# Designing a minibinder for CHRD domain-containing protein

The target is CHRD domain-containing protein, possibly a single domain of it: MNQGAEPASEASEPVVVALSAQNDSGMNGTATLTSMGGSTLVELALTGAPAGIVQPAHIHTGSCATIGGVVYPLEFPVNGVSATTLNVSLDAILAQLPLALNVHKSAEEVSVYVACGDLMR

The starting binder: QRARLSPAFLRRLYKKAARLARRLSREELRRVIEEEKEEFRALVGPENEGAVRVYVGLMESFLH

Here is the predicted structure of the unmutated complex.
């Protein structure tokens, strides 16, 4: 009933981040950031992922062209799918732009990126 | 003989690394990872460098 404490656009509209292949990985998809009041649900959905391979993922400072340090660890996807609940509001995340969401090739090759997207308001 | 790291172990390691990355500077984290690498290498033996790479790589992902 009472939603006066939340901005209407934040409560009703997820932020969708396009994730584009890096290093010819063939992995593309989306990250969807959904406000859960004081928390944010981050859902990764990528196609082209190698079966059963752990692929570390994070939100970093900077952009996909210039990746900075890790700000928020995400549950690592397996088969291109993961879901993470961050104990921070979506508004607080978006106040930290520029940010990029990056997926690493594997635990064995963490310096190789396979998918990345710039977060936008 | 080849050691394999279970999915459950990998998730526990990743969560530990995430907690460390929140509390430590990049320099401190790098030093901890190097110490953990040498301890794990000694534990699993020289024939298991593949497992050592996975172990270290999950932690190092937080430096990139």
């Amino acid at each position: 009933m009472n939603q006066g404490a939340e901005p209407a656009s934040e409560a009703s509209e997820p932020v969708v981040v396009a994730l584009s292949a890096q290093n010819d990985s063939g992995m593309n998809g989306t990250a969807t950031l959904t406000s859960m009041g004081g928390s944010t649900l981050v859902e990764l959905a990528l196609t082209g992922a190698p079966a059963g391979i752990v692929q570390p993922a994070h939100i970093h400072t900077g952009s996909c062209a210039t990746i900075g340090g890790v700000v928020y660890p995400l549950e690592f996807p397996v088969n291109g799918v993961s879901a993470t609940t961050l104990n921070v509001s979506l508004d607080a995340i978006l106040a930290q732009l520029p940010l990029a969401l990056n997926v690493h090739k594997s635990a064995e090759e963490v310096s190789v990126y396979v998918a990345c997207g710039d977060l936008m308001r | 003989q080849r050691a394999r790291l279970s999915p459950a172990f990998l998730r526990r390691l990743y969560k530990k690394a995430a907690r460390l990355a929140r509390r430590l500077s990049r320099e401190e984290l790098r030093r901890v990872i190097e110490e953990e690498k040498e301890e794990f290498r000694a534990l699993v033996g020289p024939e298991n460098e593949g497992a050592v790479r996975v172990y270290v790589g999950l932690m190092e992902s937080f430096l990139h």

Every structure and outcome here is a computational prediction, and none is a laboratory measurement.

## The binder's tail and third helix

In the model, does binder mutation His64→Gln tighten or loosen the complex?

Result: Neither; predicted binding is about the same. At the binder's tail, histidine rests against target Val110 and makes a backbone hydrogen bond to Tyr113. Glutamine loses that bond but adds contact with target His104 and Ser111, perhaps an even trade. The starting design remains the current lead, the base for each mutant until one improves on it.

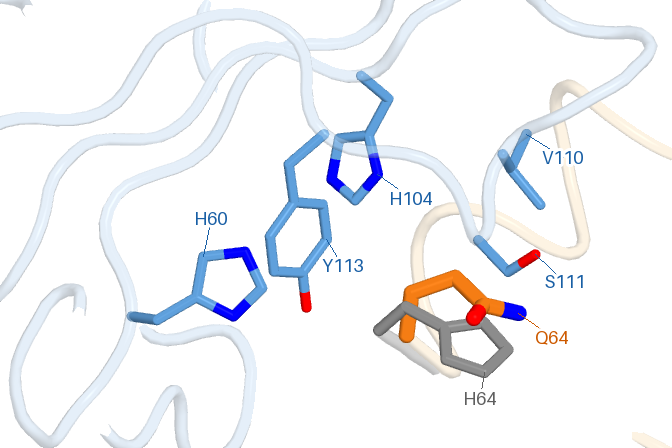
His64→Gln near target His104, Val110, Ser111 and Tyr113, with the old side chain gray, the new one orange and the target's residues blue. Dashes in these pictures mark polar contacts in a single prediction; the description keeps to bonds found in a majority of the models.

What is the effect of Leu58→Lys with Glu60→Gln?

Result: Strongly negative, the model predicts, and the mutant cannot be placed reliably. Binder Leu58 lies against target Ala107, while Glu60 only grazes target Val110. A charge may suit the nonpolar alanine contact poorly, though neither mutation is tested alone.

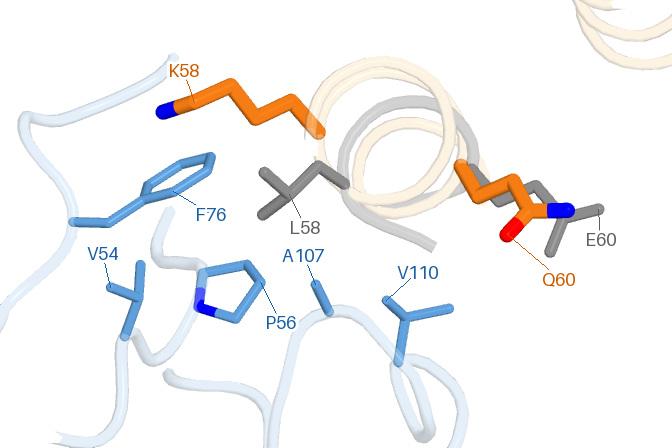
Leu58→Lys and Glu60→Gln, with target residues including Ala107 and Val110.

## Both helices and the target's His58-to-Phe76 surface

Do Arg11→Val, Ala18→Leu and Arg53→Ala favour or disfavour binding?

Result: They heavily disfavour predicted binding, leaving no dependable complex. In the current lead, Arg11 forms a salt bridge with target Glu75 and touches Phe76. Binder Ala18 meets target Pro73, and binder Arg53 meets target Glu108. Removing positive charges beside glutamates could hurt, as could crowding the proline.

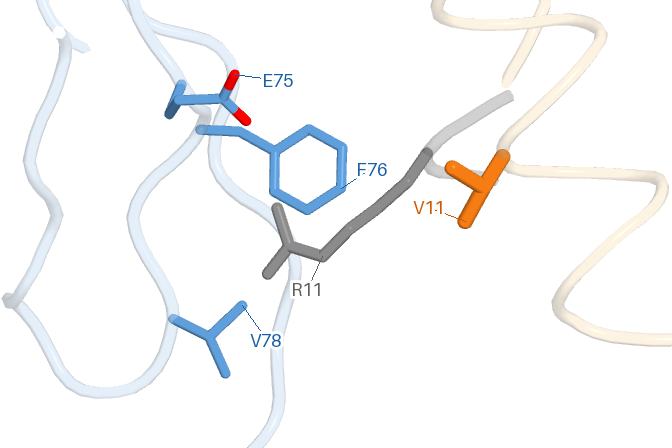
Arg11→Val overlaid on the earlier pose, with target Glu75, Phe76 and Val78.

Is binding preserved with Phe62→Tyr and His64→Gln?

Result: No, predicted binding falls sharply, and the binder's position becomes uncertain. Gln64 alone is neutral, so suspicion falls on Tyr62. The binder's Phe62 ring nestles against target His58 and Pro73, where an added hydroxyl may lack room or a partner.

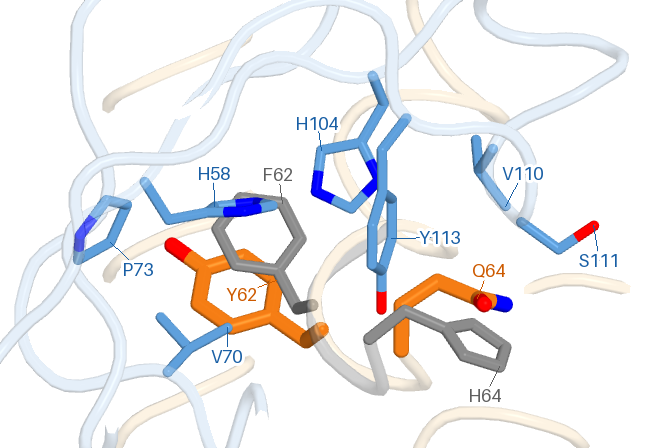
Phe62→Tyr and His64→Gln, with target His58, Pro73, Val110 and Tyr113.

Is there any benefit from Leu10→Gln with Glu60→Met?

Result: None; the pair is a large predicted liability, with no trustworthy binding arrangement. Binder Leu10 only brushes target Val54 and Phe76, as binder Glu60 does target Val110. Such light contacts do not explain the loss.

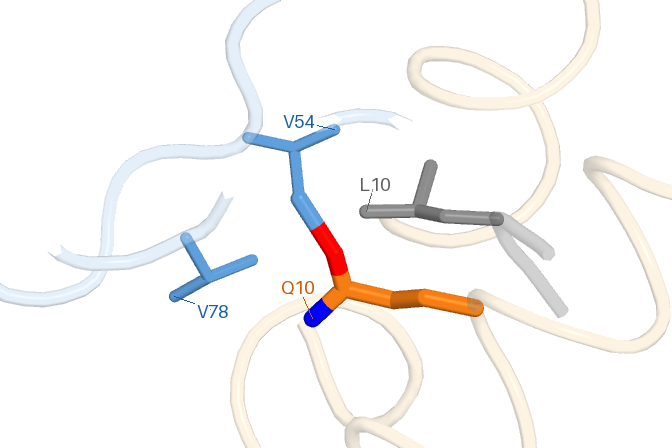
Leu10→Gln, with target Val54 and Val78.

Is Tyr14→Ser with Ser61→Asn a good idea or a bad one?

Result: A bad one; computed binding drops steeply, and the model finds no convincing fit. Binder Tyr14 lies against target Pro56 and Phe76 and hydrogen-bonds to the backbone of Ala57 and Leu74. Binder Ser61 touches target Pro56 and Val110 and hydrogen-bonds to His58. Serine probably cannot match tyrosine's reach, and asparagine may crowd position 61.

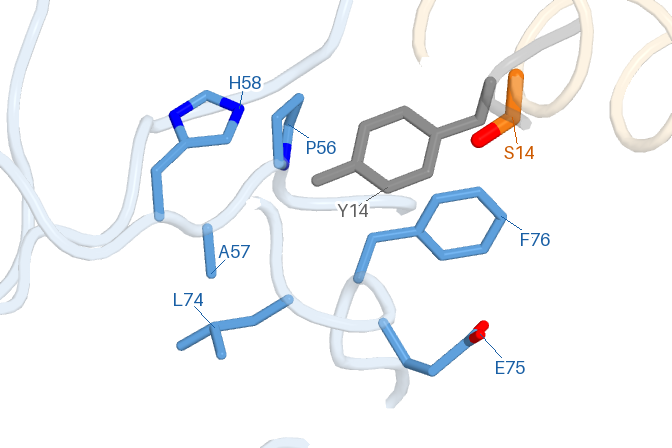
Tyr14→Ser overlaid on the earlier pose, with target Pro56, Ala57, Leu74 and Phe76.

Do Ser61→Ile, Phe62→Trp and His64→Leu tighten or loosen the complex?

Result: They greatly loosen the modelled complex, leaving its geometry in doubt. Isoleucine lacks the hydroxyl that bonds to target His58, and tryptophan may overfill the site beside target Pro73. Their effects cannot be separated from that of the tail mutation near target Val110.

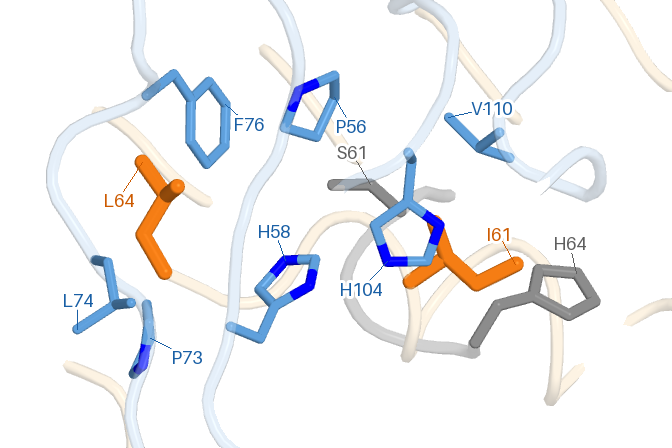
Ser61→Ile and His64→Leu, with target Pro56, His58 and Val110.

What is the effect of Phe62→Met alone?

Result: Strongly negative in the prediction, with no reliable placement of the binder. Methionine is hydrophobic too, so oiliness seems insufficient. Target His58 and Pro73 probably prefer a flat, rigid ring to a flexible chain.

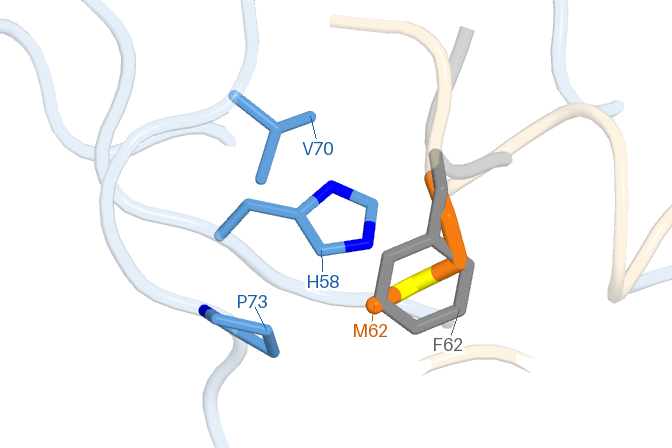
Phe62→Met overlaid on the earlier pose, with target His58, Val70 and Pro73.

## The target's loops around Val110 and Glu75

Does His64→Leu favour or disfavour binding?

Result: It favours predicted binding, and this mutant becomes the current lead. Leucine keeps the contact with target Val110 and the backbone bond to Tyr113, and also reaches Ser111. Its nonpolar side chain may suit the valine better. Elsewhere, binder Lys15 gains a salt bridge with target Glu75, while binder Ser61 loses touch with target Val110.

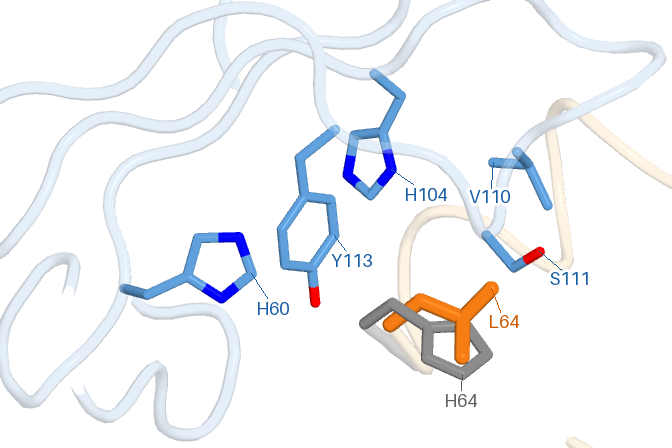
His64→Leu, with target Val110, Ser111 and Tyr113.

Is binding preserved with Gly50→Arg?

Result: No, predicted binding is reduced, and the mutant is set aside. This third-helix glycine has no steady target partner, whereas arginine lies along target Glu108 and forms a salt bridge. The contacts do not explain the decline, a reminder that a new salt bridge guarantees nothing.

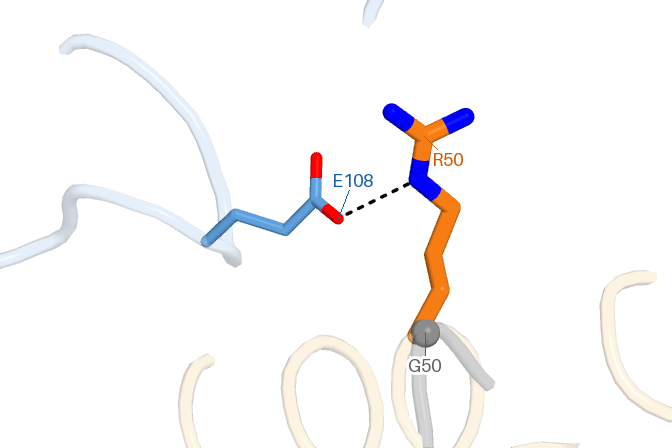
Gly50→Arg, with target Glu108.

Is there any benefit from combining Pro7→Ile, Lys15→Arg and Gly50→Arg?

Result: Yes, a predicted benefit, and all three enter the current lead. Where proline makes no lasting contact, Ile7 meets target Phe76 and Val78. Binder Arg15 keeps the bridge to target Glu75, Arg50 pairs with target Glu108, and binder Arg11 gains a hydrogen bond to the target's Phe76 backbone. Since Arg50 alone hurts, the new hydrophobic contact is a plausible but unproven source of the gain.

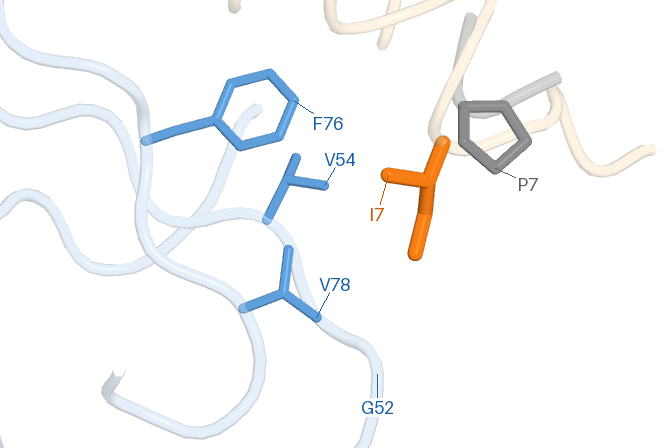
Pro7→Ile, with target Gly52, Val54, Phe76 and Val78.

## The middle of the interface

Is Tyr14→His with Phe62→Ile a good idea or a bad one?

Result: A bad one; predicted binding plunges, and no clear complex emerges. Binder Tyr14 now also touches target Glu75 and hydrogen-bonds to His58. The shorter histidine may miss tyrosine's partners, while isoleucine offers target His58 and Pro73 no ring.

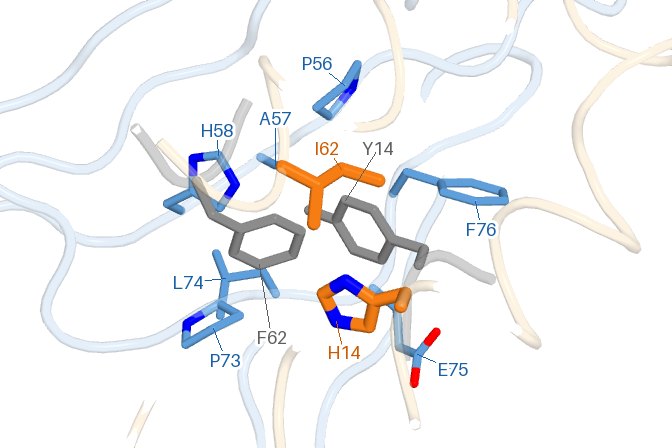
Tyr14→His and Phe62→Ile overlaid on the earlier pose, with target Pro56, His58, Pro73 and Phe76.

Do binder mutations Leu13→Ile and Val54→Ile tighten or loosen the complex?

Result: They tighten the modelled complex, and both are kept. Binder position 13 has no steady target contact either way, and position 54 touches target Ala107 and Glu108 before and after. Its extra carbon may fill that space better, but unchanged contacts leave the cause open.

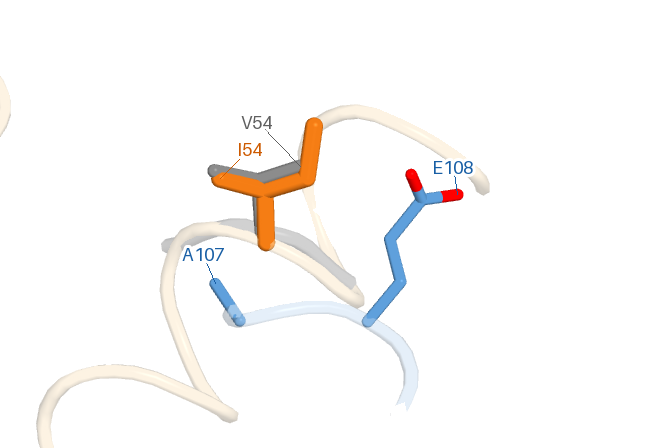
Binder Val54→Ile, with target Ala107 and Glu108.

What is the effect of Arg11→Val with Tyr14→Leu?

Result: Strongly negative for predicted binding, with no credible docked structure. Valine cannot form arginine's salt bridge to target Glu75, and leucine cannot make tyrosine's hydrogen bonds to target Ala57, His58 and Leu74. Either loss could be responsible.

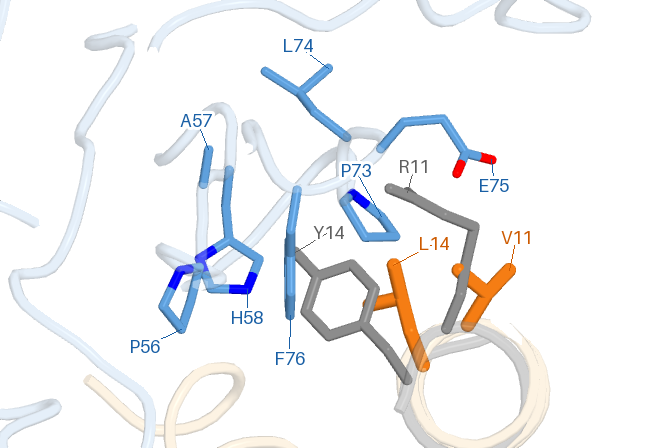
Arg11→Val and Tyr14→Leu, with target Ala57, His58, Leu74, Glu75 and Phe76.

## Along the third helix

Does Glu60→Leu favour or disfavour binding?

Result: It does neither in the model, so Glu60 stays. Both side chains merely skim target Val110, which may be why the charge matters little.

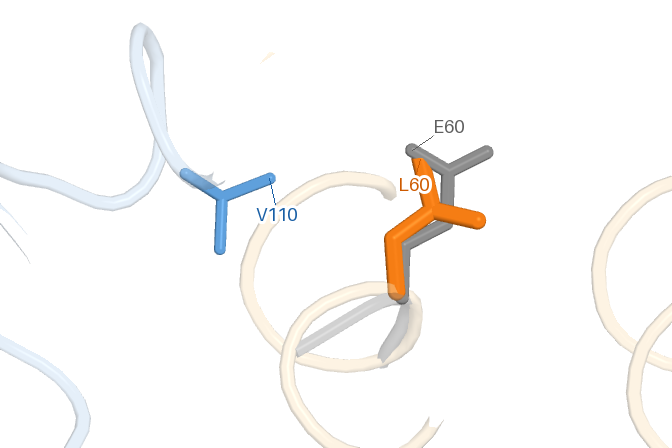
Glu60→Leu, with target Val110.

Is binding preserved with Val52→Ile?

Result: Yes, predicted binding is essentially preserved. Neither side chain engages the target consistently, and the current lead keeps its valine.

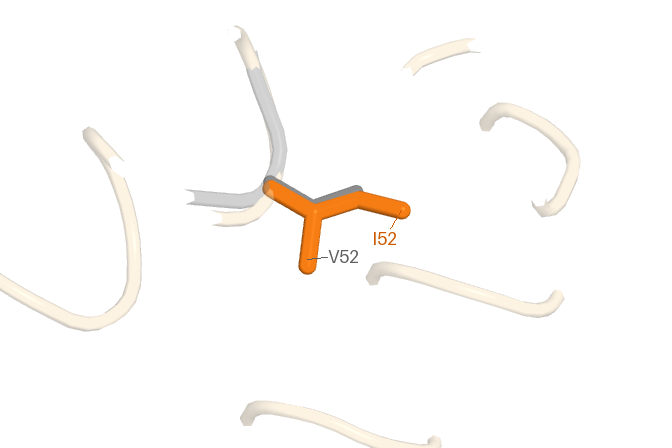
Val52→Ile, with no target residue near enough to draw.

Is there any benefit from Arg50→Gln, Ser61→Asp and Leu64→Val?

Result: None; they are a severe predicted liability, and the binder's placement is unclear. Glutamine cannot keep the salt bridge to target Glu108, aspartate brings charge beside target Pro56 and His58, and valine has less reach toward target Val110 and Ser111. Any of these might contribute.

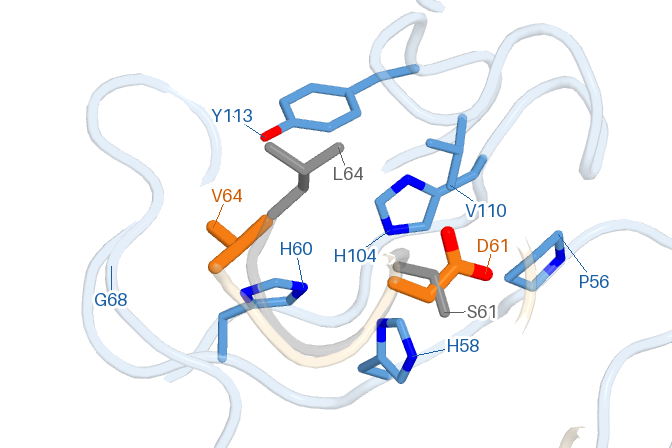
Ser61→Asp and Leu64→Val overlaid on the earlier pose, with target Pro56, His58, Val110 and Tyr113.

## The two ends of the binder

Is Ala3→Val with Leu10→Gln a good idea or a bad one?

Result: A good one; predicted affinity rises, and both join the current lead. Position 3, in a binder loop, still lacks steady target contact. Gln10 rests on target Val54 and Phe76, as leucine does in the preceding lead, and binder Ile7 now reaches target Val54 too. That closer fit may help, though neither mutation is isolated. Gln10 fares very poorly alongside Met60 in the starting design, so context appears to matter.

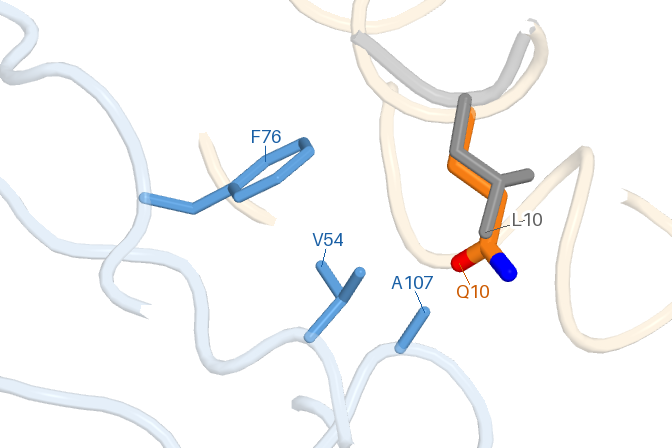
Leu10→Gln, with target Val54, Phe76 and Ala107.

Do Ile7→Arg, Ser61→His and Leu64→Tyr tighten or loosen the complex?

Result: They greatly loosen the modelled complex and are discarded. Arg7 retains target Val78 but loses Val54 and Phe76. His61 still bonds to target His58 but presses on it and Phe76 instead of Pro56, while Tyr64 keeps the tail's contacts. Binder Tyr14 leaves target Pro56 and gains hydrogen bonds to Glu75 and the Phe76 backbone, and binder Gln10 and Arg11 lose target Phe76. The lost packing may outweigh the new bonds.

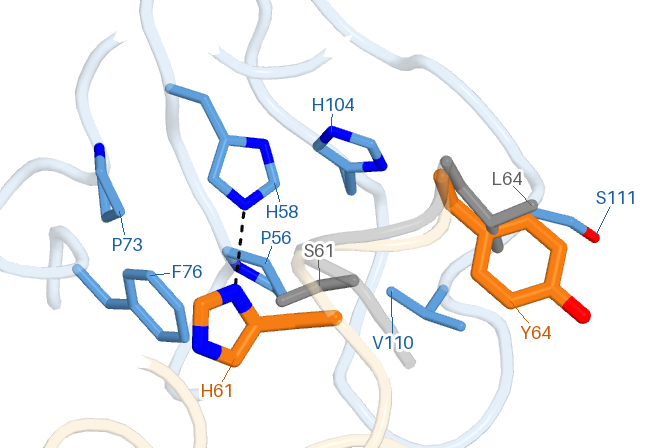
Ser61→His and Leu64→Tyr, with target Pro56, His58, Phe76 and Val110.

## The whole interface

The best design carries Ala3→Val, Pro7→Ile, Leu10→Gln, Leu13→Ile, Lys15→Arg, Gly50→Arg, Val54→Ile and His64→Leu. It is predicted to bind far better than the start, through a confidently modelled interface.

Its sequence: QRVRLSIAFQRRIYRKAARLARRLSREELRRVIEEEKEEFRALVGPENERAVRIYVGLMESFLL

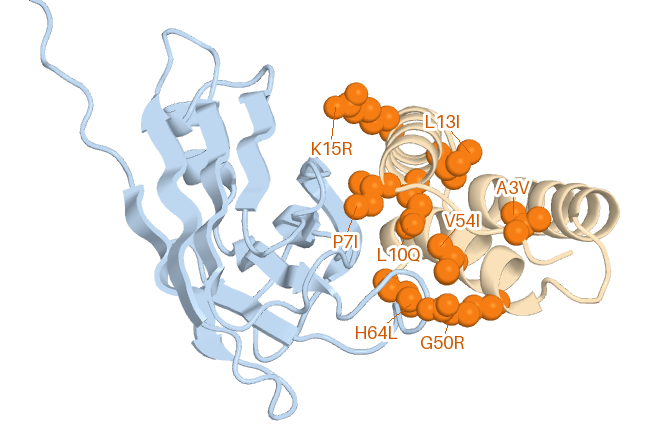
The final complex, with the target pale blue, the binder pale orange and side chains that differ from the start as orange spheres.

On the binder's first helix, the predictions favour tyrosine at 14, with its ring against target Pro56 and Phe76 and hydrogen bonds to the target backbone. They also favour arginines at 11 and 15 facing target Glu75, and hydrophobic isoleucine at 7 against target Val54, Phe76 and Val78. These preferences all come from combined mutations.

On the third helix and tail, single mutations support phenylalanine at 62 against target His58 and Pro73, and leucine at 64 against target Val110. Combined mutants suggest a small serine at 61 bonding to target His58, and aliphatic residues at 54 and 58 beside target Ala107. Arginines at 50 and 53 pair with target Glu108, although adding Arg50 alone lowers predicted binding.

The predictions argue against replacing binder Tyr14 or Phe62, enlarging Ser61, removing Arg11, or putting charge at 7 or 58, since every mutant doing so fares far worse. Binder positions 52 and 60 tolerate the single mutations tried but offer no predicted gain.